Interviewer: The target is a septum formation-related domain-containing protein from Actinomycetes, and the sequence shown may be only one domain of it. The binder is a 71-residue minibinder.
Target sequence: MTRCARRRRGPAAALAALLVGTALSACSGSSDSASVSVFSVEPGQCFQAPSTVQAELSSLTRVPCSKPHTREAYANVGYAAPDGSSGGAYPGSDALTAFANGACAQRYAGYVGVDYLDSSLFFTFLFPSARSWQSDDDRKIICFVTTTGAKLTASVKGSKK
Starting binder sequence: MIETINPSKAGGGYTLSITILPDEDGVRFDVLVDETAREFSSLEEMLEYLRDYFSEEDIEKIREVVEEFLQ

Here is the predicted structure of the unmutated complex.
């Protein structure tokens, strides 16, 4: 589905188009989605699951939270080593995973409204690869609420689900 | 960036992270239980390993979450 329905303030009305005499209504309802950089993700935004298993994600498909989705971002957290530094050598995926688990679990209840262990939902996270750490100066952990496959059609913020 | 799942709701005190990555003939499961890392090429082998840490109820939930990521 490609073309939009005419907007009411659209060139309605415009002059030239009026004389065609027909409303070629077009909608782009399916264009409610957009591919966005993983680095632009903000809490509250909703996304489709990646379409394939990938070694690394550089983009996600953002959708309105009212449309089917299985990812909702709820936190962005800067990595900090145990000594408080964040600019050193790549910590390794095990260290980043451990940090992200703690950071995302700790922030879950404040977003969803129930403790993670009492929730019917789950979380995933994104963390830096060695490549993005070095090439993109990536120090970010991004936490998402996810499901066991059921599509959500609303934000889970405050939902207590 | 790399995506990792935390599929555990267990009250046993273990933190579980699963990263699913492409591999030669399918996928690889990189599994972290607290500080212990393991790799598996099979969902069932991974779940059998996890039975040392999690109840069958938790294993069922872990399977459901992971299977969604596999399709």
């Amino acid at each position: 589905m490609t073309r939009c329905a005419r907007r009411r303030r659209g060139p309605a009305a415009a002059l030239a188009a009026l004389l065609v005499g027909t409303a070629l209504s077009a909608c782009s309802g399916s264009s409610d989605s957009a591919s966005v950089s993983v680095f632009s993700v903000e809490p509250g935004q909703c996304f489709q699951a990646p379409s394939t298993v990938q070694a690394e994600l550089s983009s996600l498909t953002r959708v309105p939270c009212s449309k089917p989705h299985t990812r909702e971002a709820y936190a962005n957290v800067g990595y900090a080593a145990p000594d408080g530094s964040s600019g050193g050598a790549y910590p390794g995926s095990d260290a980043l995973t451990a940090f992200a688990n703690g950071a995302c679990a700790q922030r879950y209840a404040g977003y969803v409204g129930v403790d993670y262990l009492d929730s019917s939902l789950f979380f995933t996270f994104l963390f830096p690869s060695a490549r993005s750490w070095q090439s993109d100066d990536d120090r970010k952990i991004i936490c998402f609420v996810t499901t066991t496959g059921a599509k959500l059609t609303a934000s889970v913020k405050g939902s207590k689900k | 960036m790399i995506e990792t799942i935390n599929p555990s709701k267990a009250g046993g005190g273990y933190t579980l992270s699963i990263t699913i990555l492409p591999d030669e003939d399918g996928v690889r499961f990189d599994v972290l239980v607290d500080e212990t890392a393991r790799e598996f090429s099979s969902l069932e082998e991974m779940l059998e390993y996890l039975r040392d840490y999690f109840s069958e109820e938790d294993i069922e939930k872990i399977r459901e979450v992971v299977e969604e990521f596999l399709q």
What does the target's site look like?

Designer: Its core is a greasy strand, F122 to F127, with V38, F39 and I142 adding more nonpolar surface. Polar and charged residues lie among them: R71, N101, D138 and K140. The loop from V53 to L57 lines one part, Y116 and L117 another, and T148 and G149 a third.

The starting binder's first strand pairs backbone to backbone with L57, F123, F125 and F127. Its M1 sits among nonpolar residues, E3 forms a salt bridge with R71, and N6 and S17 hydrogen-bond to N101. The second helix adds F69, against R71 and T124. All of this, structures and binding outcomes alike, is computed; nothing here has been measured in a laboratory.

Interviewer: How do the trials proceed?

Designer: Each variant is compared with the best design so far, the baseline, and replaces it only if it is predicted to bind better.

Interviewer: Trial 1 combines M1->Y, N6->Y and S8->W. Is that variant predicted to bind better or worse than the baseline?

Designer: Worse; predicted binding drops by a large margin. At the start of strand 1, Y1 gains a hydrogen bond to D138 but loses M1's contact with K140 and its backbone bond to E56. Further along, Y6 loses N6's hydrogen bonds to N101, Y116 and F123. In the loop, W8 gains contact with Y116 and L117. Perhaps bulky tyrosine is a poor stand-in for small, polar asparagine, but the trial doesn't separate the three.

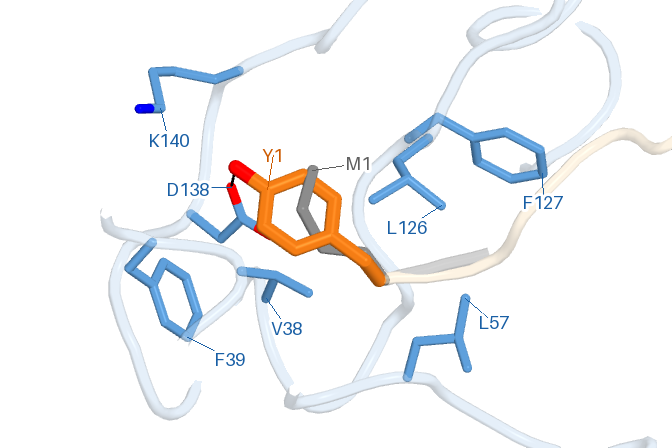
M1->Y near target residues V38, F39, L57, L126, F127, D138 and K140, with the old side chain gray, the new one orange and the target blue. The close-ups each come from a single predicted structure, whose polar contacts are dashed; only those that persist from model to model count as bonds in the text.

Interviewer: Trial 2 is I2->E, L21->E and F69->A. Does predicted binding survive intact?

Designer: No, it weakens greatly in the prediction. I2 lies against F127 and S129, L21 against A55, and F69 against R71 and T124. The model finds no dependable placement for the variant, so there are no new contacts to compare. Two substitutions put charge where there was a nonpolar side chain, and the third removes an aromatic ring; any of these may hurt.

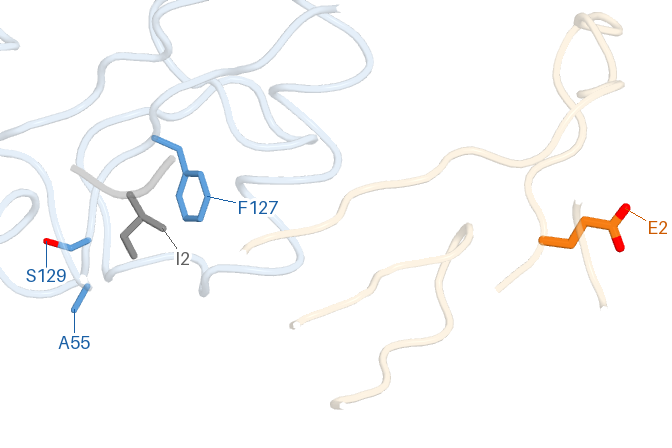
I2->E laid onto the earlier design's pose, with target residues A55, F127 and S129.

Interviewer: I'm tempted to drop trial 3, M1->K with E64->D and F69->H. Would that mean missing a better binder?

Designer: No, drop it; predicted binding declines sharply. K1 keeps most of M1's contacts and gains a salt bridge with D138. D64 still touches T148, while H69 hydrogen-bonds to R71 but no longer reaches T124. E3 also loses its hydrogen bond to T124. One possible cost is placing a charged lysine among so many nonpolar residues, though the contacts don't account for so large a drop.

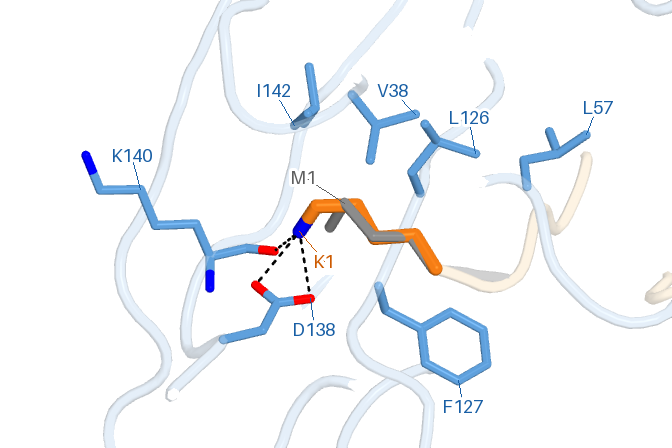
M1->K with target residues V38, L57, L126, F127, D138, K140 and I142.

Interviewer: Trial 4 brings together T4->L, E64->A and E68->A. Is the binder expected to attach better than before?

Designer: No, much less well, by the prediction. T4, in strand 1, pairs with F125 through its backbone and touches it. On helix 2, E64 meets T148, and E68 meets T148 and G149. The variant has no reliable modelled position. Leucine is bulkier and less polar than threonine, which may not suit position 4, but the alanines could matter too.

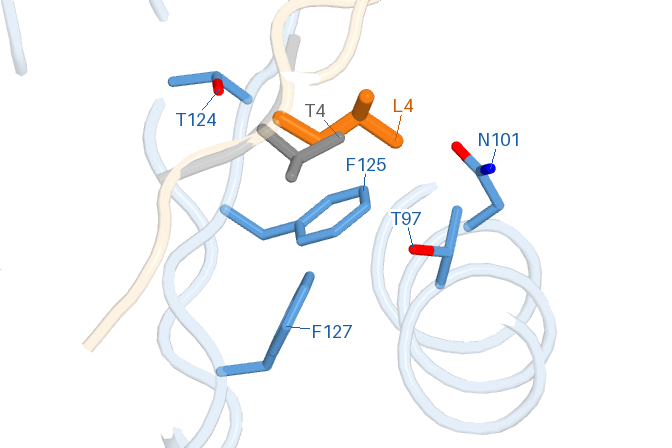
T4->L with target residues T97, N101, T124, F125 and F127.

Interviewer: Trial 5 is a single substitution at that position, T4->S. Better or worse than the baseline?

Designer: Better; predicted binding improves, and S4 is carried forward. The backbone pairing with F125 remains, a backbone hydrogen bond to T124 appears, and S4 now touches F127 as well as F125. Elsewhere, N6 comes into contact with N101, and L16's backbone hydrogen-bonds to it. Serine keeps the hydroxyl in a smaller side chain, which may let the strand settle more closely.

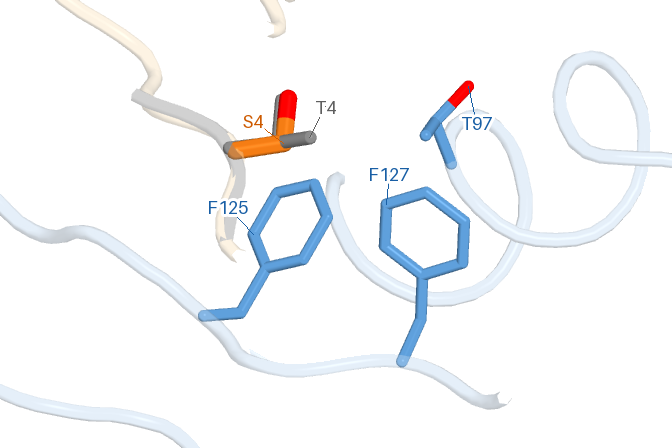
T4->S with target residues T97, F125 and F127.

Interviewer: Trial 6 is L70->D, near the end of helix 2. Does predicted binding come through intact?

Designer: No, the prediction is a large loss. L70 has only a slight contact with V53, too little to explain it, and D70 can't be placed with confidence. My inference is that a charge here disturbs the binder's own nonpolar packing.

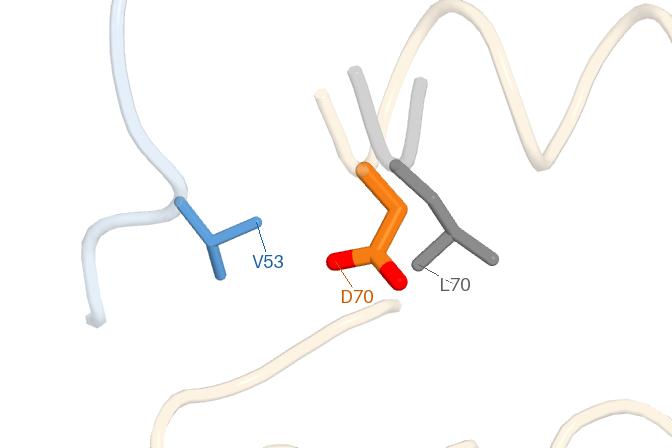
L70->D with target residue V53.

Interviewer: Should I leave out trial 7, I2->V with K9->Y and T19->R, or would I miss a better binder?

Designer: Leave it out; it is predicted to bind far less well. V2 keeps all of I2's contacts, and R19 gains a hydrogen bond to S93. The clearest loss is in the loop: K9's side chain hydrogen-bonds to the backbone of Y116, S119 and L121, whereas Y9 only grazes L117. E3 also loses its contact and hydrogen bond with T124. Tyrosine lacks lysine's charge, which may be part of the trouble.

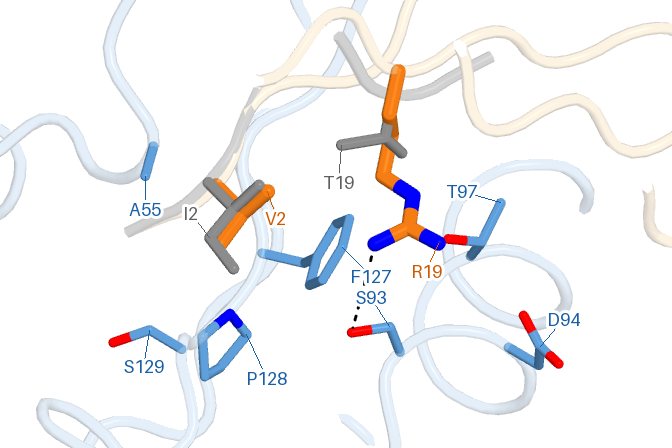
I2->V and T19->R with target residues A55, S93, D94, T97, F127, P128 and S129.

Interviewer: Trial 8 is E3->M, S17->M and V27->F. Could this binder attach better than before?

Designer: No, the model expects it to attach far less well. E3 forms the salt bridge with R71, S17 hydrogen-bonds to N101 from strand 2, and V27 touches V53 from strand 3. No trustworthy pose shows what replaces them. Methionine has no charge to offer R71, a likely cost, but the three changes aren't separated.

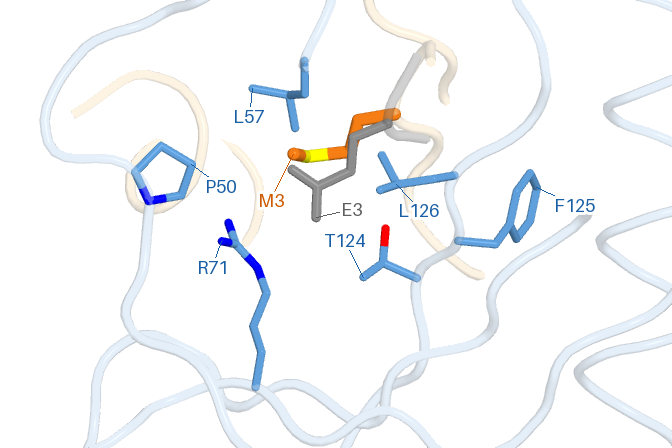
E3->M with target residues P50, L57, R71, T124, F125 and L126.

Interviewer: In trial 9, I5->M, K9->G and S17->K go in together. Better or worse than the baseline?

Designer: Worse, and by a wide margin in the prediction. I5 touches T124, K9 bonds to the loop backbone after Y116, and S17 bonds to N101. The variant's placement is too uncertain to read. Glycine has no side chain with which to make K9's bonds, so that loss is plausible, though not isolated.

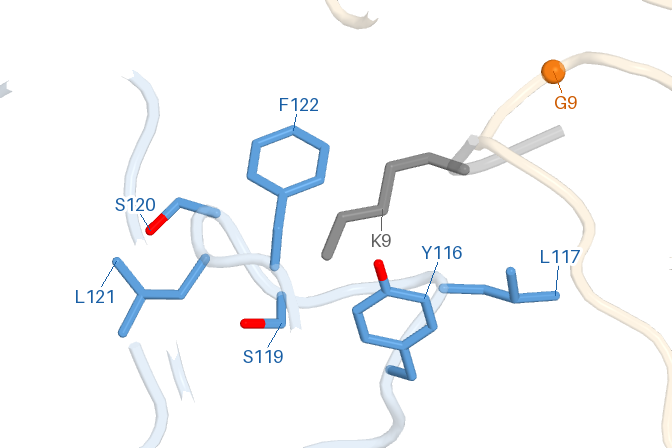
K9->G laid onto the earlier design's pose, with target residues Y116, L117, S119, S120, L121 and F122.

Interviewer: Trial 10 joins L21->M, E35->N and E68->S. Does predicted binding hold up?

Designer: Yes, and it improves in the prediction, so all three join S4 in the baseline. M21 keeps L21's contact with A55. Position 35, in a loop, has no steady contact before or after. S68 touches T147, T148 and G149 only lightly, less than E68 did with the last two. The contacts don't explain the gain, and none of the three can claim it alone.

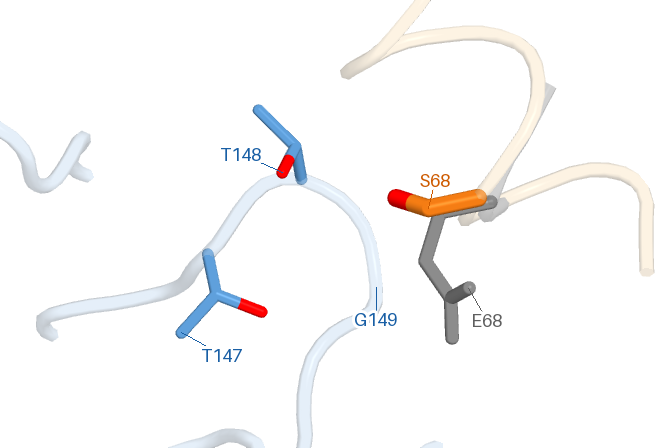
E68->S with target residues T147, T148 and G149.

Interviewer: I'm inclined to skip trial 11, E64->R on helix 2. Would I lose a better binder?

Designer: No, it is predicted to bind about the same, so E64 stays. Both side chains touch T148. Even a reversal of charge makes little difference, which suggests that charge matters little here.

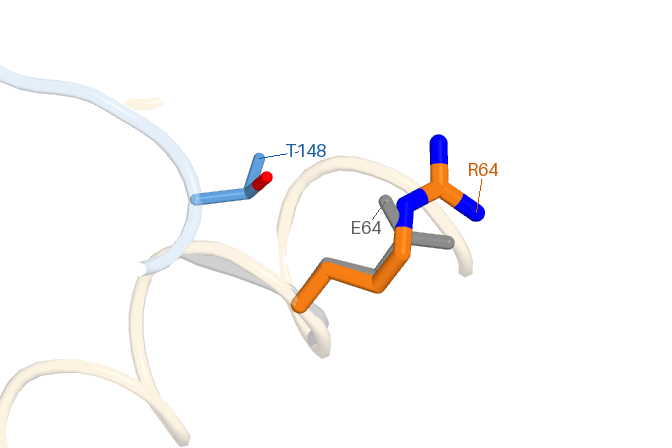
E64->R with target residue T148.

Interviewer: Trial 12 is E3->N, S4->D and P22->S. Is it expected to attach better than the baseline?

Designer: No, far less well, according to the prediction. E3 holds R71, S4 lies against F125 and F127, and P22 touches V53, Q54 and A55. The new arrangement can't be modelled reliably. N3 lacks the charge for a salt bridge, and D4 puts one beside phenylalanines; either could contribute.

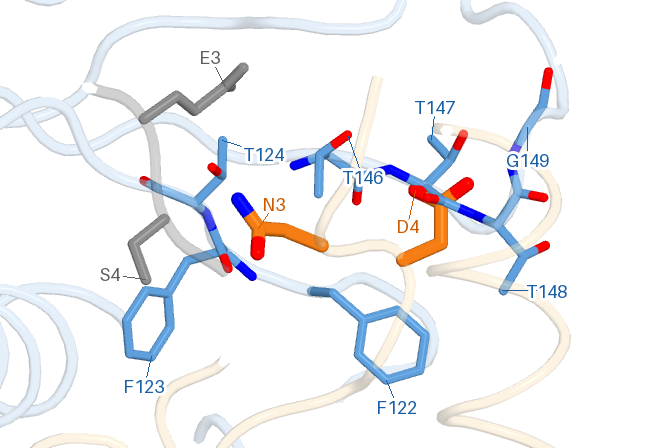
E3->N and S4->D laid onto the earlier design's pose, with target residues F122, F123, T124, T146, T147, T148 and G149.

Interviewer: Trial 13 changes position 3 alone, E3->D, keeping the negative charge. Better or worse?

Designer: Worse; predicted binding falls a long way. D3 keeps the salt bridge with R71 and the contact with L126, and it touches L57. It loses both the hydrogen bond to and the contact with T124, and S17 loses its bond to N101. Aspartate is shorter than glutamate, so charge without the same reach seems not to be enough.

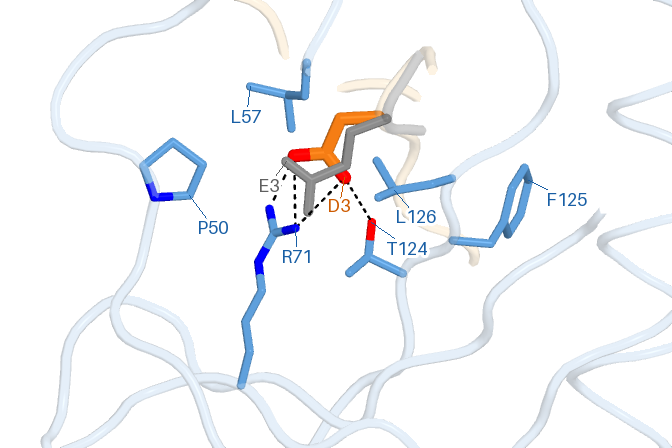
E3->D with target residues P50, L57, R71, T124, F125 and L126.

Interviewer: Trial 14 is E3->I, again alone. Does predicted binding survive?

Designer: No, it weakens greatly in the model. Isoleucine cannot form E3's salt bridge with R71 or its side-chain hydrogen bond to T124, a likely reason for the fall. The pose itself is too uncertain to show more.

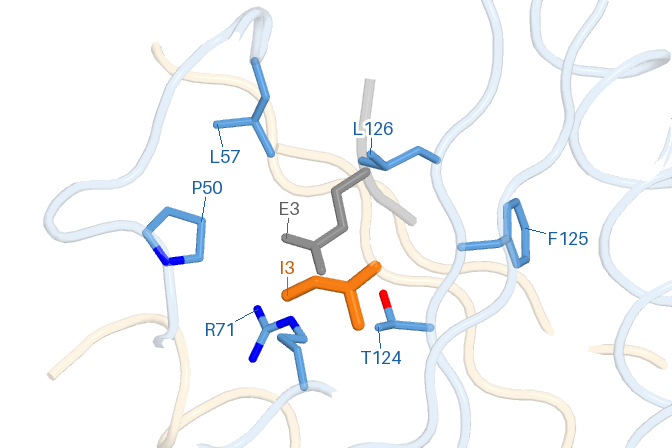
E3->I laid onto the earlier design's pose, with target residues P50, L57, R71, T124, F125 and L126.

Interviewer: Can I drop trial 15, I2->L with S4->I and F69->A, without missing a better binder?

Designer: Yes, drop it; predicted binding declines severely. I2 touches F127 and S129, S4 touches F125 and F127, and F69 lies against R71, T124 and T146. The variant gives no settled pose. I4 trades a small polar side chain for a bulky nonpolar one, and A69 gives up a ring, but the blame can't be divided.

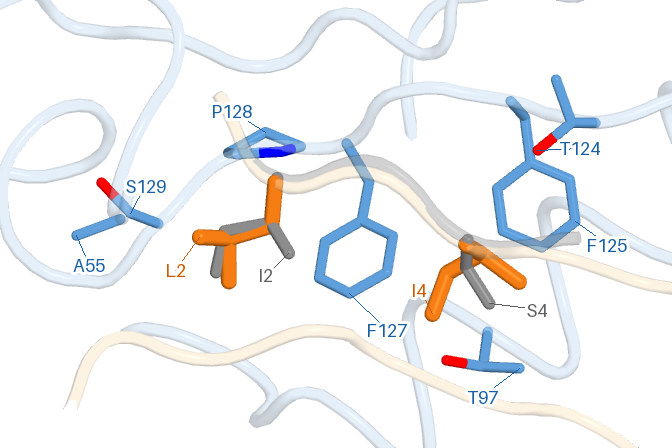
I2->L and S4->I with target residues A55, T97, T124, F125, F127, P128 and S129.

Interviewer: Trial 16 uses I2->L again, now with E3->A and T19->M. Does the model have it attaching better?

Designer: No, much less well. A3 can't make E3's salt bridge with R71, a probable cost. T19 only grazes T97 and F127, and I2's effect remains unseparated. Once more, the variant's contacts can't be read with confidence.

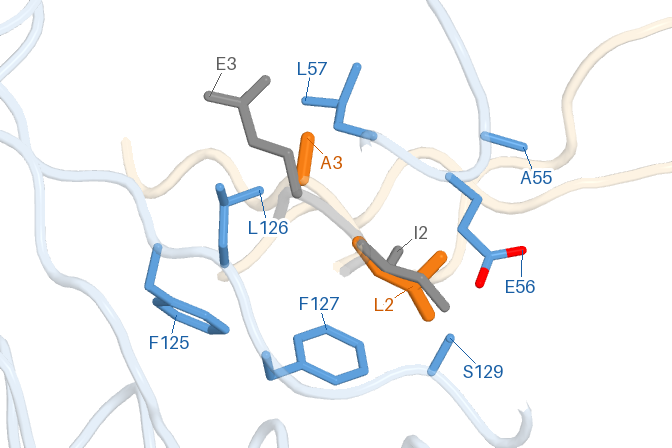
I2->L and E3->A with target residues A55, E56, L57, F125, L126, F127 and S129.

Interviewer: Trial 17 is K9->I, S17->E and L32->I. How should it compare with the baseline?

Designer: Worse, with a large predicted drop. I9 has no steady contact, having lost K9's bonds to the loop backbone. E17 loses S17's hydrogen bond to N101, and I32 loses L32's contact with D94. N6 also gives up its backbone bond to Y116. Nonpolar isoleucine can't replace lysine's hydrogen bonds, which probably contributes.

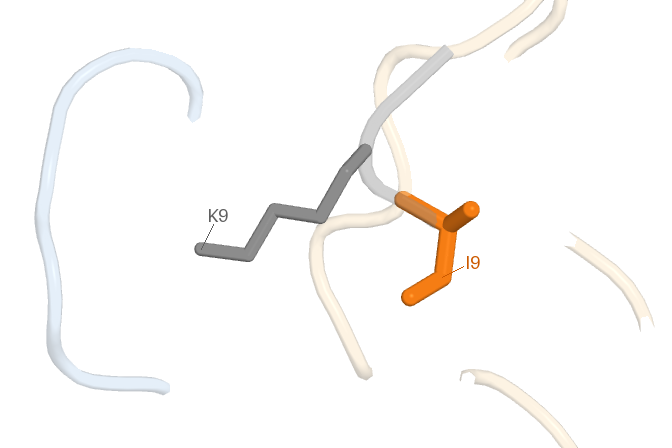
K9->I, with the old binder laid onto the new pose and no target residue close enough to be drawn.

Interviewer: Trial 18 is P7->L, A10->L and S68->E. Does predicted binding stay intact?

Designer: Yes, and it improves in the prediction, so all three are carried forward. L7 and L10, in the loop after strand 1, both now rest on F122, and E68 regains firmer contact with T148 and G149. N6 gains a hydrogen bond to Y116, though E3 and S4 lose theirs to T124. Added nonpolar surface beside F122 may help, but the three arrive together.

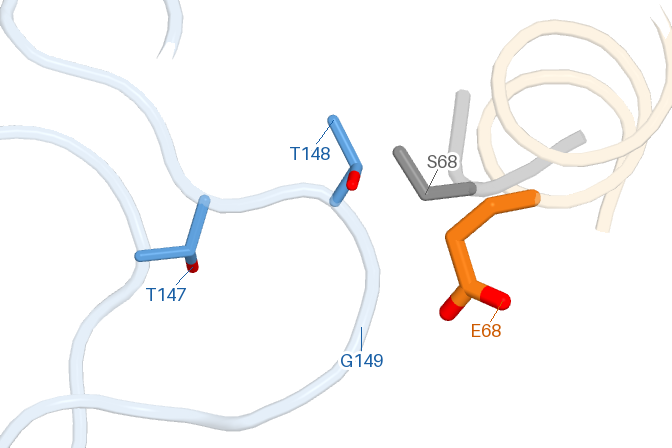
S68->E with target residues T147, T148 and G149.

Interviewer: So which design finishes best?

Designer: The one from trial 18, predicted to bind far better than the start. It differs by T4->S, P7->L, A10->L, L21->M and E35->N; position 68 is back to its original glutamate.
Final binder sequence: MIESINLSKLGGGYTLSITIMPDEDGVRFDVLVDNTAREFSSLEEMLEYLRDYFSEEDIEKIREVVEEFLQ

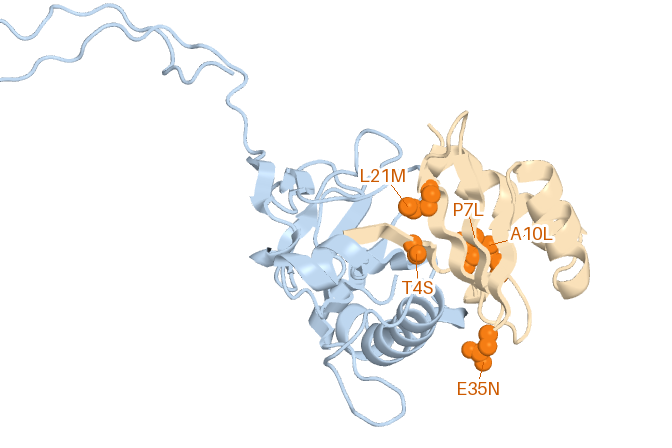
The whole final complex, with the target pale blue, the binder pale orange and the side chains that differ from the start as orange spheres.

Interviewer: What, then, does this target want from a binder?

Designer: The predictions favor a first strand that pairs with the target's F123 to F127 strand, with particular side chains along it. Position 3 gives the firmest lesson: keep glutamate, which offers R71 a negative charge at the right reach. Aspartate and isoleucine each fail there alone. Position 4 favors small, polar serine, which beats threonine in a direct comparison; leucine, isoleucine and aspartate appear only in losing combinations.

Other advice is less certain, because the substitutions came in groups. Keep nonpolar methionine at position 1, isoleucine at 2 and asparagine at 6. Keep lysine at 9 for the loop backbone, serine at 17 for N101 and phenylalanine at 69 for R71 and T124. Leucines at 7 and 10 look promising against F122, but they are untested apart.

Avoid a charge at position 70, where aspartate alone is predicted to be very costly despite little contact with the target. Position 64 is more forgiving, since arginine does about as well as glutamate. Position 68 is unresolved: serine and glutamate each arrive in an improving group. And a new contact is no guarantee: K1 gains a salt bridge and R19 a hydrogen bond, yet both belong to variants predicted to bind far worse.